The target was a cyclic nucleotide-binding domain-containing protein from Geothermobacter hydrogeniphilus, possibly represented here by a single domain. The site examined comprised its C-terminal helices and the neighbouring strands and loops. All structures and outcomes were computed predictions, and none came from laboratory measurement.

Target sequence: MMTSPADRISDLFYYLAEDDMAQLMSYFRFRHLPKGEILWREGEPSEFIAFVVSGKLEARKETEFKGKQVIIGVISDGSIVGDAAILDRRPVGATVLAMQDSALLCIAADDFDRLLEEQPILGMKLLKSMMLIMSTRMRHMAGRLAAIF

Starting minibinder sequence (71 residues): MSRAARLFERAREVLREPPTVEGDIEAHRLFYALDQLFEFYPDEIDPDDFDFDELLDDYDTLPERLEEAIR

The predicted pose of the binder on its target:
Amino acid sequence: MMTSPADRISDLFYYLAEDDMAQLMSYFRFRHLPKGEILWREGEPSEFIAFVVSGKLEARKETEFKGKQVIIGVISDGSIVGDAAILDRRPVGATVLAMQDSALLCIAADDFDRLLEEQPILGMKLLKSMMLIMSTRMRHMAGRLAAIF
Amino acid sequence: MSRAARLFERAREVLREPPTVEGDIEAHRLFYALDQLFEFYPDEIDPDDFDFDELLDDYDTLPERLEEAIR
Repeated sequence: MMTSPADRISDLFYYLAEDDMAQLMSYFRFRHLPKGEILWREGEPSEFIAFVVSGKLEARKETEFKGKQVIIGVISDGSIVGDAAILDRRPVGATVLAMQDSALLCIAADDFDRLLEEQPILGMKLLKSMMLIMSTRMRHMAGRLAAIF
Repeated sequence: MSRAARLFERAREVLREPPTVEGDIEAHRLFYALDQLFEFYPDEIDPDDFDFDELLDDYDTLPERLEEAIR
């Protein structure tokens, strides 16, 4: 099923009133990432968060066995990547690339801080969506770690 | 005590307080730091430092705490 970027953005933030959505979008930049393009490489500065509006990304990490990478995550529409930028600005821990043409909504860490300062209720609504996405991711990750140990 | 264990304990300290906007942001940031360590730096994780059921239960309180703080 093919849907417009505007429809997918509405789905990401379905609980927001139209005025809230308009204000929130002023803090974001739309970005198209063609299939095969790299969003960032492992070790680069962590400067923004991306919500995947449509498409599919893949995270890869170098292993300690030289020349070998492992796929450590697939990021589908409705998910986020790079959320460490709002924490401590640690370098990104994995290379992320588009597995297909992808549409992203990106917010710089500085702009996220500004949103929380200027529009704290709106910023908290954004954090709610991130927490809901993170809850699913945390359960999945903890299950993988528990299986290893 | 590992970095991951310290982040978890810090988050739990924040969650012992009543919900506030600032506290819930801080707890969220600490759990995101943990998620990043789990996902991208698993060699830094000592599983003996964690009760994973407790970690998930604590994290799952955040969405409702946030709604309470907003009201």

The starting design had no reliably predicted binding mode. A script chose each variant's mutations, which always lay in the binder.

## Variant 1: positions 28 and 32

With p.His28Phe and p.Tyr32Phe, the binder was predicted to associate far more readily than the starting design. A defined complex emerged, with both new rings projecting from binder helix 2. Phe28 lay against target Ile86, Leu127, Met130, Met131 and Met134, while Phe32 reached target Ile49, Ile80 to Asp83, Ile86, Met130 and Met134. Nonpolar rings plausibly suited this methionine-rich surface, although their separate contributions were unresolved. Both mutations were carried forward.

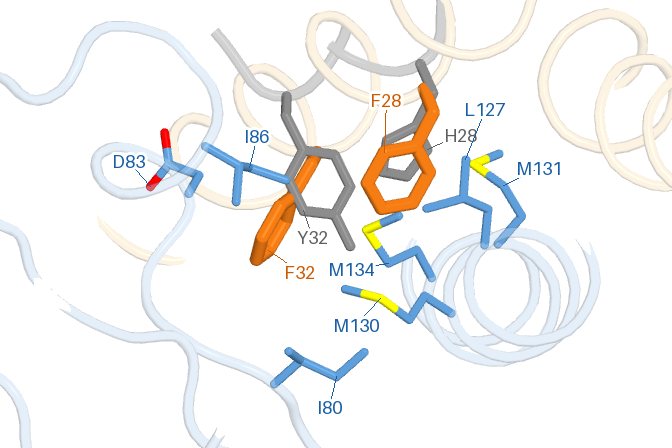
Mutations p.His28Phe and p.Tyr32Phe near target Ile86, Met130 and Met134, with old side chains gray, new ones orange and target residues blue. Only one of the repeated predictions is pictured each time, with dashes for its possible hydrogen bonds; the text goes by what most predictions agree on, which may be fewer bonds.

## Variant 2: positions 41 and 63

Predicted affinity rose with p.Tyr41His and p.Pro63Ile. In a binder loop, Tyr41 had touched target Lys61 and Ile72 and hydrogen-bonded to the Gly93 backbone, whereas histidine merely touched Gly93. In binder helix 3, Ile63 kept proline's contacts with target Met131 and Leu132. Removing proline may have regularized that helix, which now also reached target Lys128 through Ile70, but neither mutation was isolated. Both were retained.

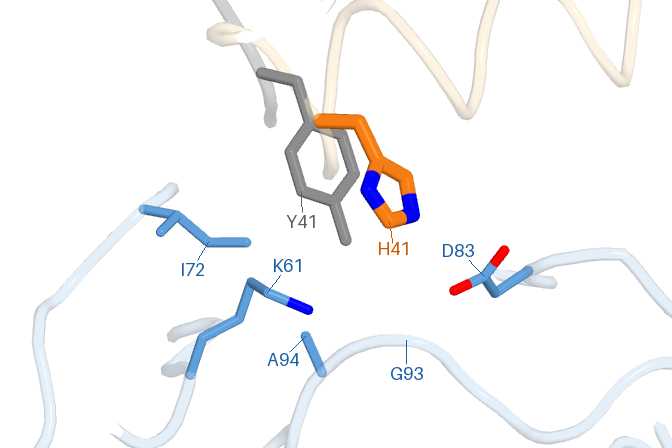
Mutation p.Tyr41His near target Lys61, Ile72 and Gly93.

## Variant 3: positions 36 and 55

Modelling of p.Gln36Glu with p.Leu55Ala indicated essentially unaltered binding. Gln36, in binder helix 2, had hydrogen-bonded to the target Gly82 backbone; glutamate instead placed a negative charge beside target Asp83. Ala55 in helix 3 only grazed target Met138, against which leucine had rested. New contacts elsewhere may have compensated. Neither mutation was kept.

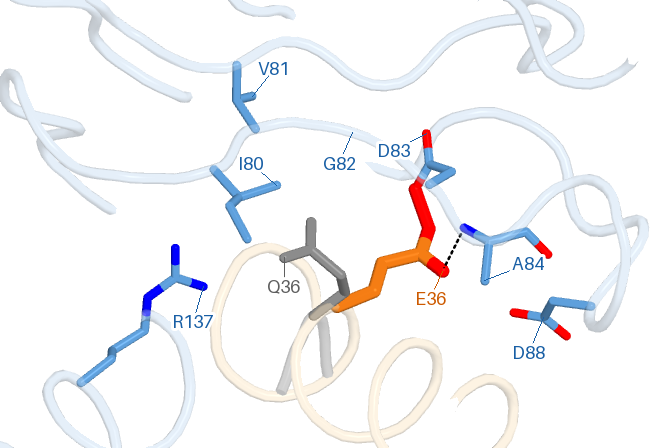
Mutation p.Gln36Glu near target Gly82 and Asp83.

## Variant 4: positions 59 and 66

The pair p.Tyr59Pro and p.Leu66Val diminished predicted binding. Tyr59, in binder helix 3, had covered target Met131, Met134, Ser135 and Met138. The binder shifted, leaving Pro59 against target Tyr15 and Leu132, and position 66 exchanged target Leu127 for Ile121 and Met124 while keeping Lys128. Lost bulk and a helix-disrupting proline were both plausible causes. The variant was discarded.

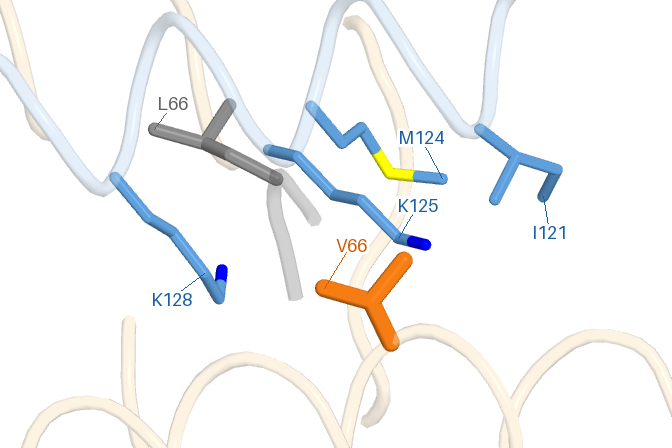
Mutation p.Leu66Val near target Ile121, Met124 and Lys128, with the earlier binder superposed on the new pose.

## Variant 5: positions 32 and 39

The variant carrying p.Phe32Tyr and p.Glu39Ser was predicted to associate about as readily as the best design so far. Tyr32 kept most of phenylalanine's packing and hydrogen-bonded to the target Asp83 backbone. Ser39, also in helix 2, gave up glutamate's salt bridge with target Arg137, while binder Glu44 gained one with target Arg90. These changes may have balanced, and neither mutation was adopted.

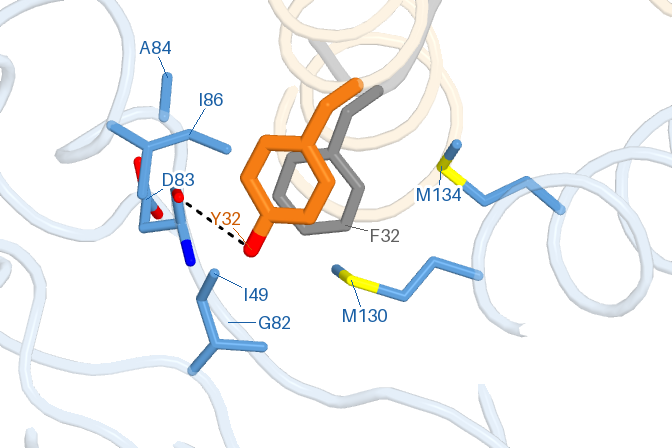
Mutation p.Phe32Tyr near target Ile49, Asp83 and Ile86.

## Variant 6: positions 32 and 38

Predicted affinity stayed about the same with p.Phe32Tyr and p.Phe38Val. This time Tyr32 hydrogen-bonded to the target Gly82 backbone, and Val38 in helix 2 preserved phenylalanine's contacts with target Met138 and Met141. The repeated tolerance of tyrosine hinted that position 28 had mattered more in variant 1. The best design so far was unchanged.

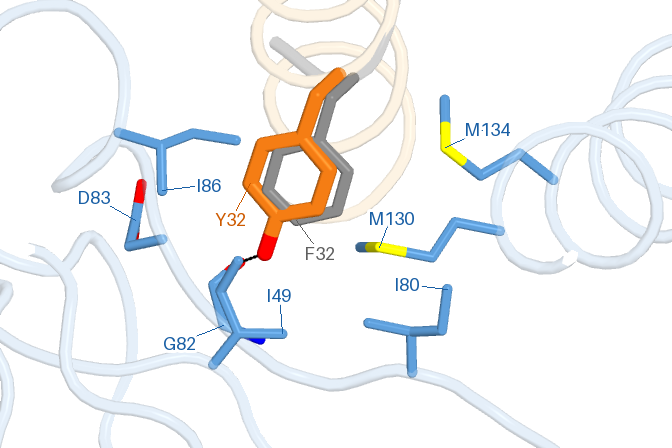
Mutation p.Phe32Tyr near target Ile80, Gly82 and Met134.

## Variant 7: positions 32 and 56

The model indicated impaired binding for p.Phe32Leu with p.Leu56Tyr. Leu32 retained target Ile86 and Met134 but no longer reached Ile49, Ile80, Gly82 or Met130, suggesting that this pocket needed an aromatic ring's reach. In helix 3, Tyr56 kept target Arg139 but lost Met138, which may also have contributed. Both mutations were dropped.

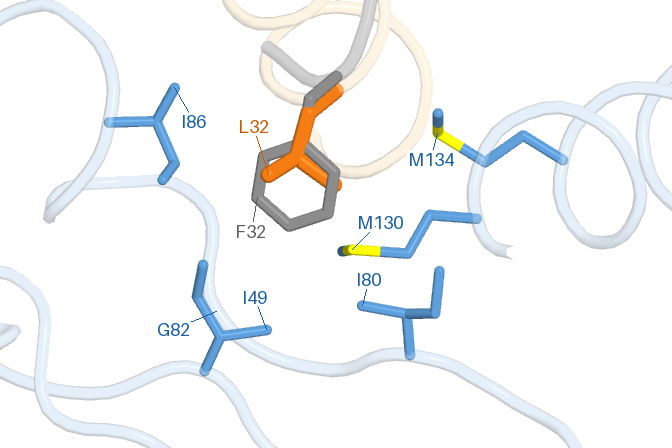
Mutation p.Phe32Leu near target Ile49, Ile86 and Met134.

## Variant 8: positions 31 and 62

Together, p.Phe31Leu and p.Leu62Tyr greatly diminished predicted binding. Phe31 in helix 2 and Leu62 in helix 3 had both rested on target Met131. Tyr62 still did, but Leu31 moved to target Met134, the binder shifted, and its Phe28 lost target Leu127. Redistributing bulk around Met131 probably disturbed the joint fit of the two helices. The variant was set aside.

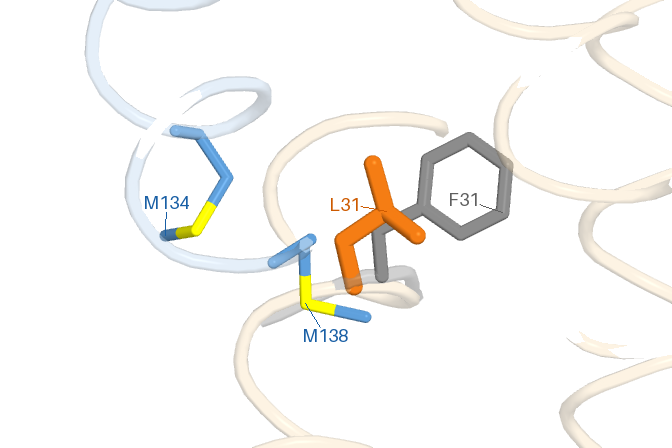
Mutation p.Phe31Leu near target Met134 and Met138, with the earlier binder superposed on the new pose.

## Variant 9: positions 28 and 56

With p.Phe28Tyr and p.Leu56Met, the binder was predicted to associate less readily than the best design so far. Both residues kept their earlier contacts, with Tyr28 adding target Ile86 and Phe112 and Met56 adding target Ser135. Burying a hydroxyl among nonpolar side chains may have been costly, though the contacts alone did not explain the decline. Neither mutation was retained.

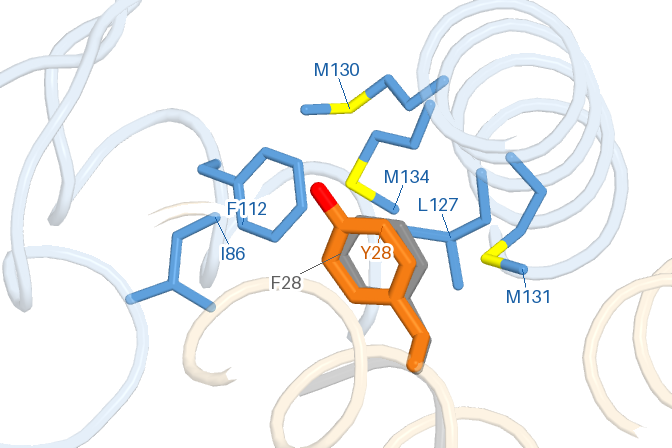
Mutation p.Phe28Tyr near target Phe112, Leu127 and Met130.

## Variant 10: positions 7 and 42

Predicted affinity went up with p.Leu7Trp and p.Pro42Leu. In binder helix 1, Leu7 had only brushed target Leu87, whereas the larger tryptophan packed against it. Loop position 42 remained marginal, moving from target Ile72 to Leu145. Binder Gln36 and His41 gained hydrogen bonds to target Asp83, and binder Phe38 reached target Leu145. Added nonpolar coverage or a relaxed loop could have been responsible. Both mutations were carried forward.

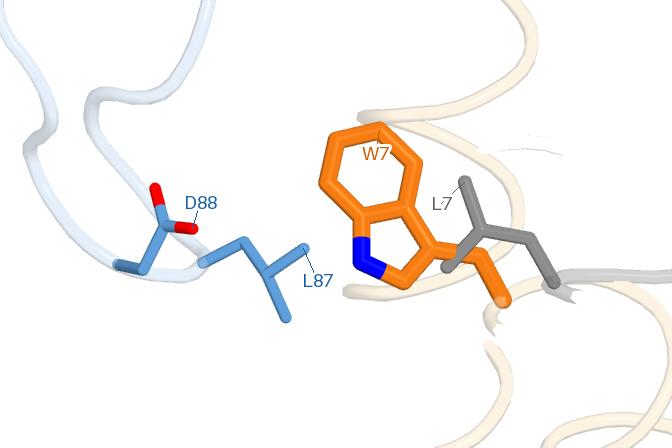
Mutation p.Leu7Trp near target Leu87 and Asp88.

## Variant 11: positions 35 and 39

Computed binding was essentially unaltered by p.Asp35Ser with p.Glu39Leu. Both acidic residues in helix 2 had formed salt bridges with target Arg137. These disappeared, with Ser35 only grazing target Met134 and Leu39 only grazing target Ile80 and Val81. The bridges apparently added little, perhaps because water competed for the charges. The mutations were not kept.

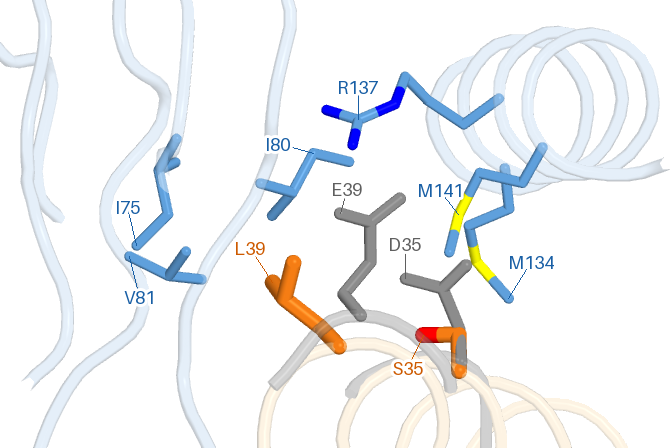
Mutations p.Asp35Ser and p.Glu39Leu near target Ile80, Met134 and Arg137.

## Variant 12: positions 7 and 70

The combination of p.Trp7His and p.Ile70Tyr reduced predicted binding. His7 lost tryptophan's contact with target Leu87, and binder His41 lost its hydrogen bond to target Asp83. Tyr70, ending helix 3, kept isoleucine's contacts with target Met124, Lys125 and Lys128 and hydrogen-bonded to Lys128. The smaller, more polar residue at position 7 therefore seemed the likelier cause. The variant was discarded.

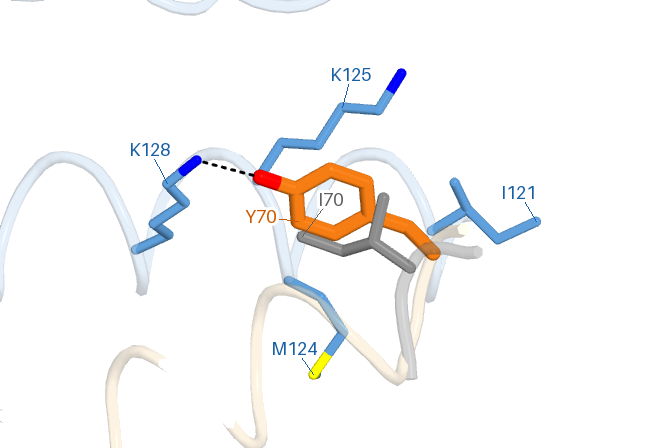
Mutation p.Ile70Tyr near target Met124, Lys125 and Lys128.

## Variant 13: positions 3 and 70

The variant with p.Arg3Gln and p.Ile70Leu was expected to associate about as readily as the best design so far. In helix 1, glutamine replaced a like-charge approach to target Arg90 with a hydrogen bond. Leu70 exchanged target Lys128 for Ile121 while keeping Met124 and Lys125. Both peripheral positions appeared tolerant of these changes, and neither mutation was adopted.

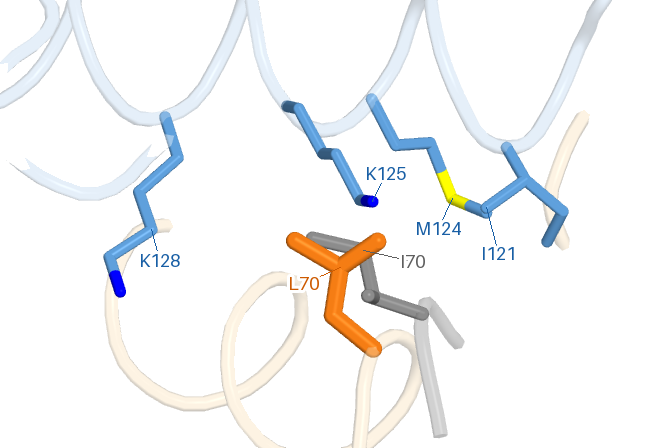
Mutation p.Ile70Leu near target Ile121, Met124 and Lys128.

## Variant 14: positions 41 and 59

Predicted affinity fell steeply with p.His41Trp and p.Tyr59Glu. No reliable complex remained. His41 had hydrogen-bonded to target Asp83, and Tyr59 had covered target Met131, Met134, Ser135 and Met138. A carboxylate would be poorly solvated among these methionines, although tryptophan might also have crowded the loop. Both mutations were dropped.

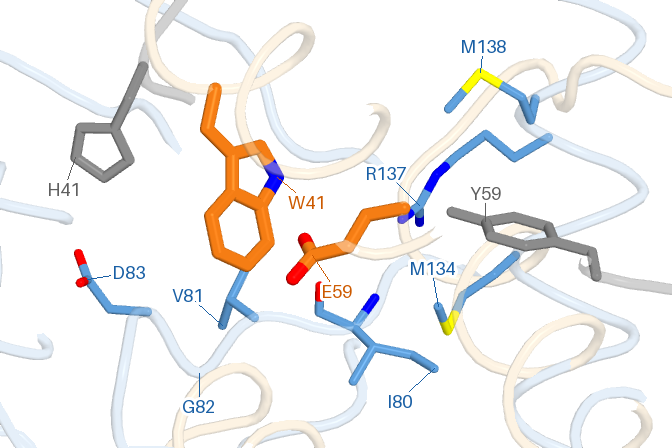
Mutations p.His41Trp and p.Tyr59Glu near target Asp83, Met134 and Met138, with the variant superposed on the earlier pose.

## Variant 15: positions 52 and 60

Modelling of p.Phe52Leu with p.Asp60Met, both in helix 3, showed little change in binding. Leu52 kept phenylalanine's contact with target Leu145 and added Ala142. Met60 forfeited aspartate's salt bridge with target Arg139, scarcely reaching it or Ser135. Neither the ring nor the charge seemed essential, and the best design so far stood.

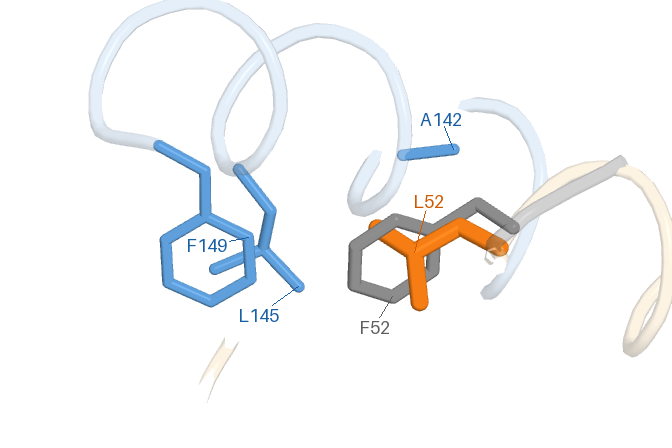
Mutation p.Phe52Leu near target Ala142, Leu145 and Phe149.

## Variant 16: positions 40 and 62

Predicted binding was diminished by p.Phe40Met with p.Leu62Tyr. Phe40, in helix 2, had rested on target Ala59, Ile75 and Val81, whereas methionine reached only Ala59 and Asp83. A flexible chain probably covered these strands less well than a ring. Tyr62 still touched target Met131 but, as in variant 8, accompanied a decline and could also have contributed. Neither mutation was kept.

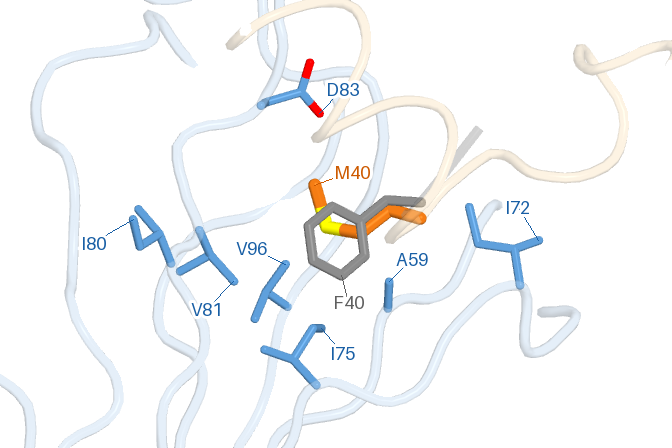
Mutation p.Phe40Met near target Ala59, Ile75 and Val81.

## Variant 17: positions 36 and 63

With p.Gln36Glu and p.Ile63Ala, the binder was predicted to associate less readily than the best design so far. Gln36 had hydrogen-bonded to the backbone of target Ile80, Gly82 and Asp83; glutamate bonded to that of Asp83 and Ala84, close to the like-charged Asp83 side chain. Ala63 lost isoleucine's packing on target Met131 and Leu132. Because Glu36 had been tolerated in variant 3, albeit in an earlier background, the truncation seemed the likelier cause. The variant was set aside.

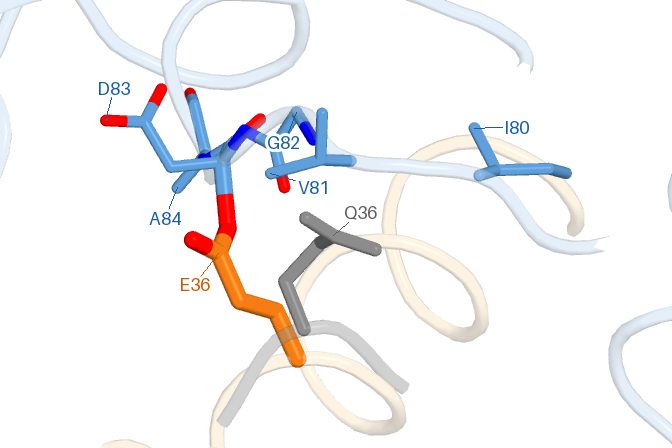
Mutation p.Gln36Glu near target Ile80, Asp83 and Ala84.

## Variant 18: positions 59 and 66

Predicted affinity dropped sharply with p.Tyr59Gln and p.Leu66Ile. The model no longer placed the binder reliably, so neither the contacts of Tyr59 nor those of Leu66 with target Met124, Leu127 and Lys128 could be traced. Even uncharged glutamine may have been too polar and narrow to replace the ring, although β-branching at position 66 could also have hurt. Neither mutation was retained.

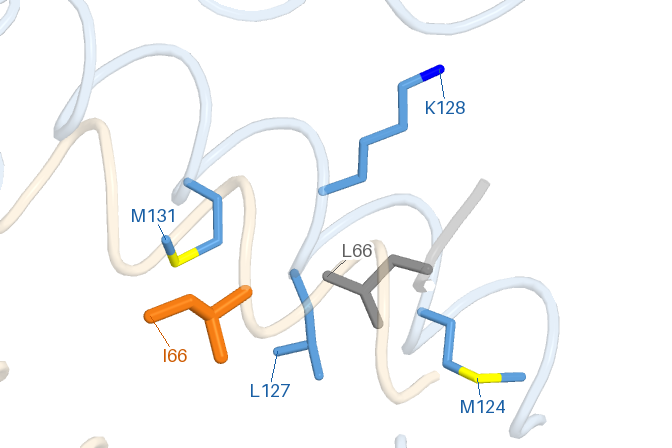
Mutation p.Leu66Ile near target Met124, Leu127 and Lys128, with the variant superposed on the earlier pose.

## The resulting interface

Variant 10 was the best design overall, combining p.Leu7Trp, p.His28Phe, p.Tyr32Phe, p.Tyr41His, p.Pro42Leu and p.Pro63Ile. Its interface was confidently modelled, and its predicted binding far exceeded that of the starting design.

Final sequence: MSRAARWFERAREVLREPPTVEGDIEAFRLFFALDQLFEFHLDEIDPDDFDFDELLDDYDTLIERLEEAIR

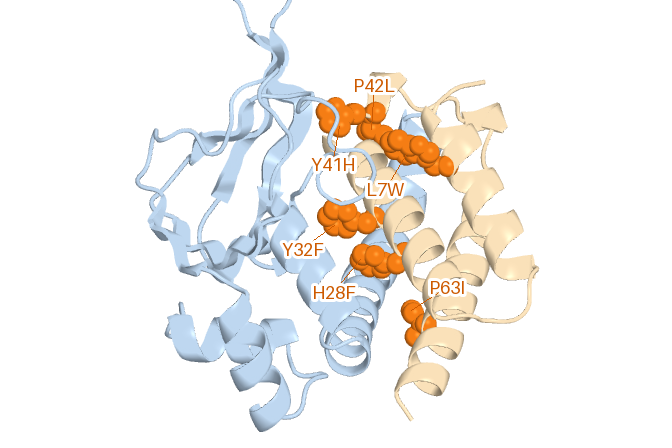
The whole final complex, with the target pale blue, the binder pale orange and side chains differing from the start as orange spheres.

Because mutations came in pairs, preferences at single positions remained inferences. The predictions favored broad nonpolar coverage of target Met130, Met131, Met134 and Met138, supplied by binder Phe28, Phe31, an aromatic ring at 32, and Tyr59. They also favored aliphatic residues at binder positions 62, 63 and 66, phenylalanine at 40 against the target strands, and tryptophan at 7 against target Leu87. Binder Gln36 and His41 provided polar partners around target Asp83, whereas salt bridges to target Arg137 and Arg139 appeared dispensable. The changes to avoid, according to the predictions, were proline or polar non-aromatic residues at binder position 59, histidine or tyrosine at 28, tyrosine at 62, and smaller side chains at 7, 31, 32, 40 or 63.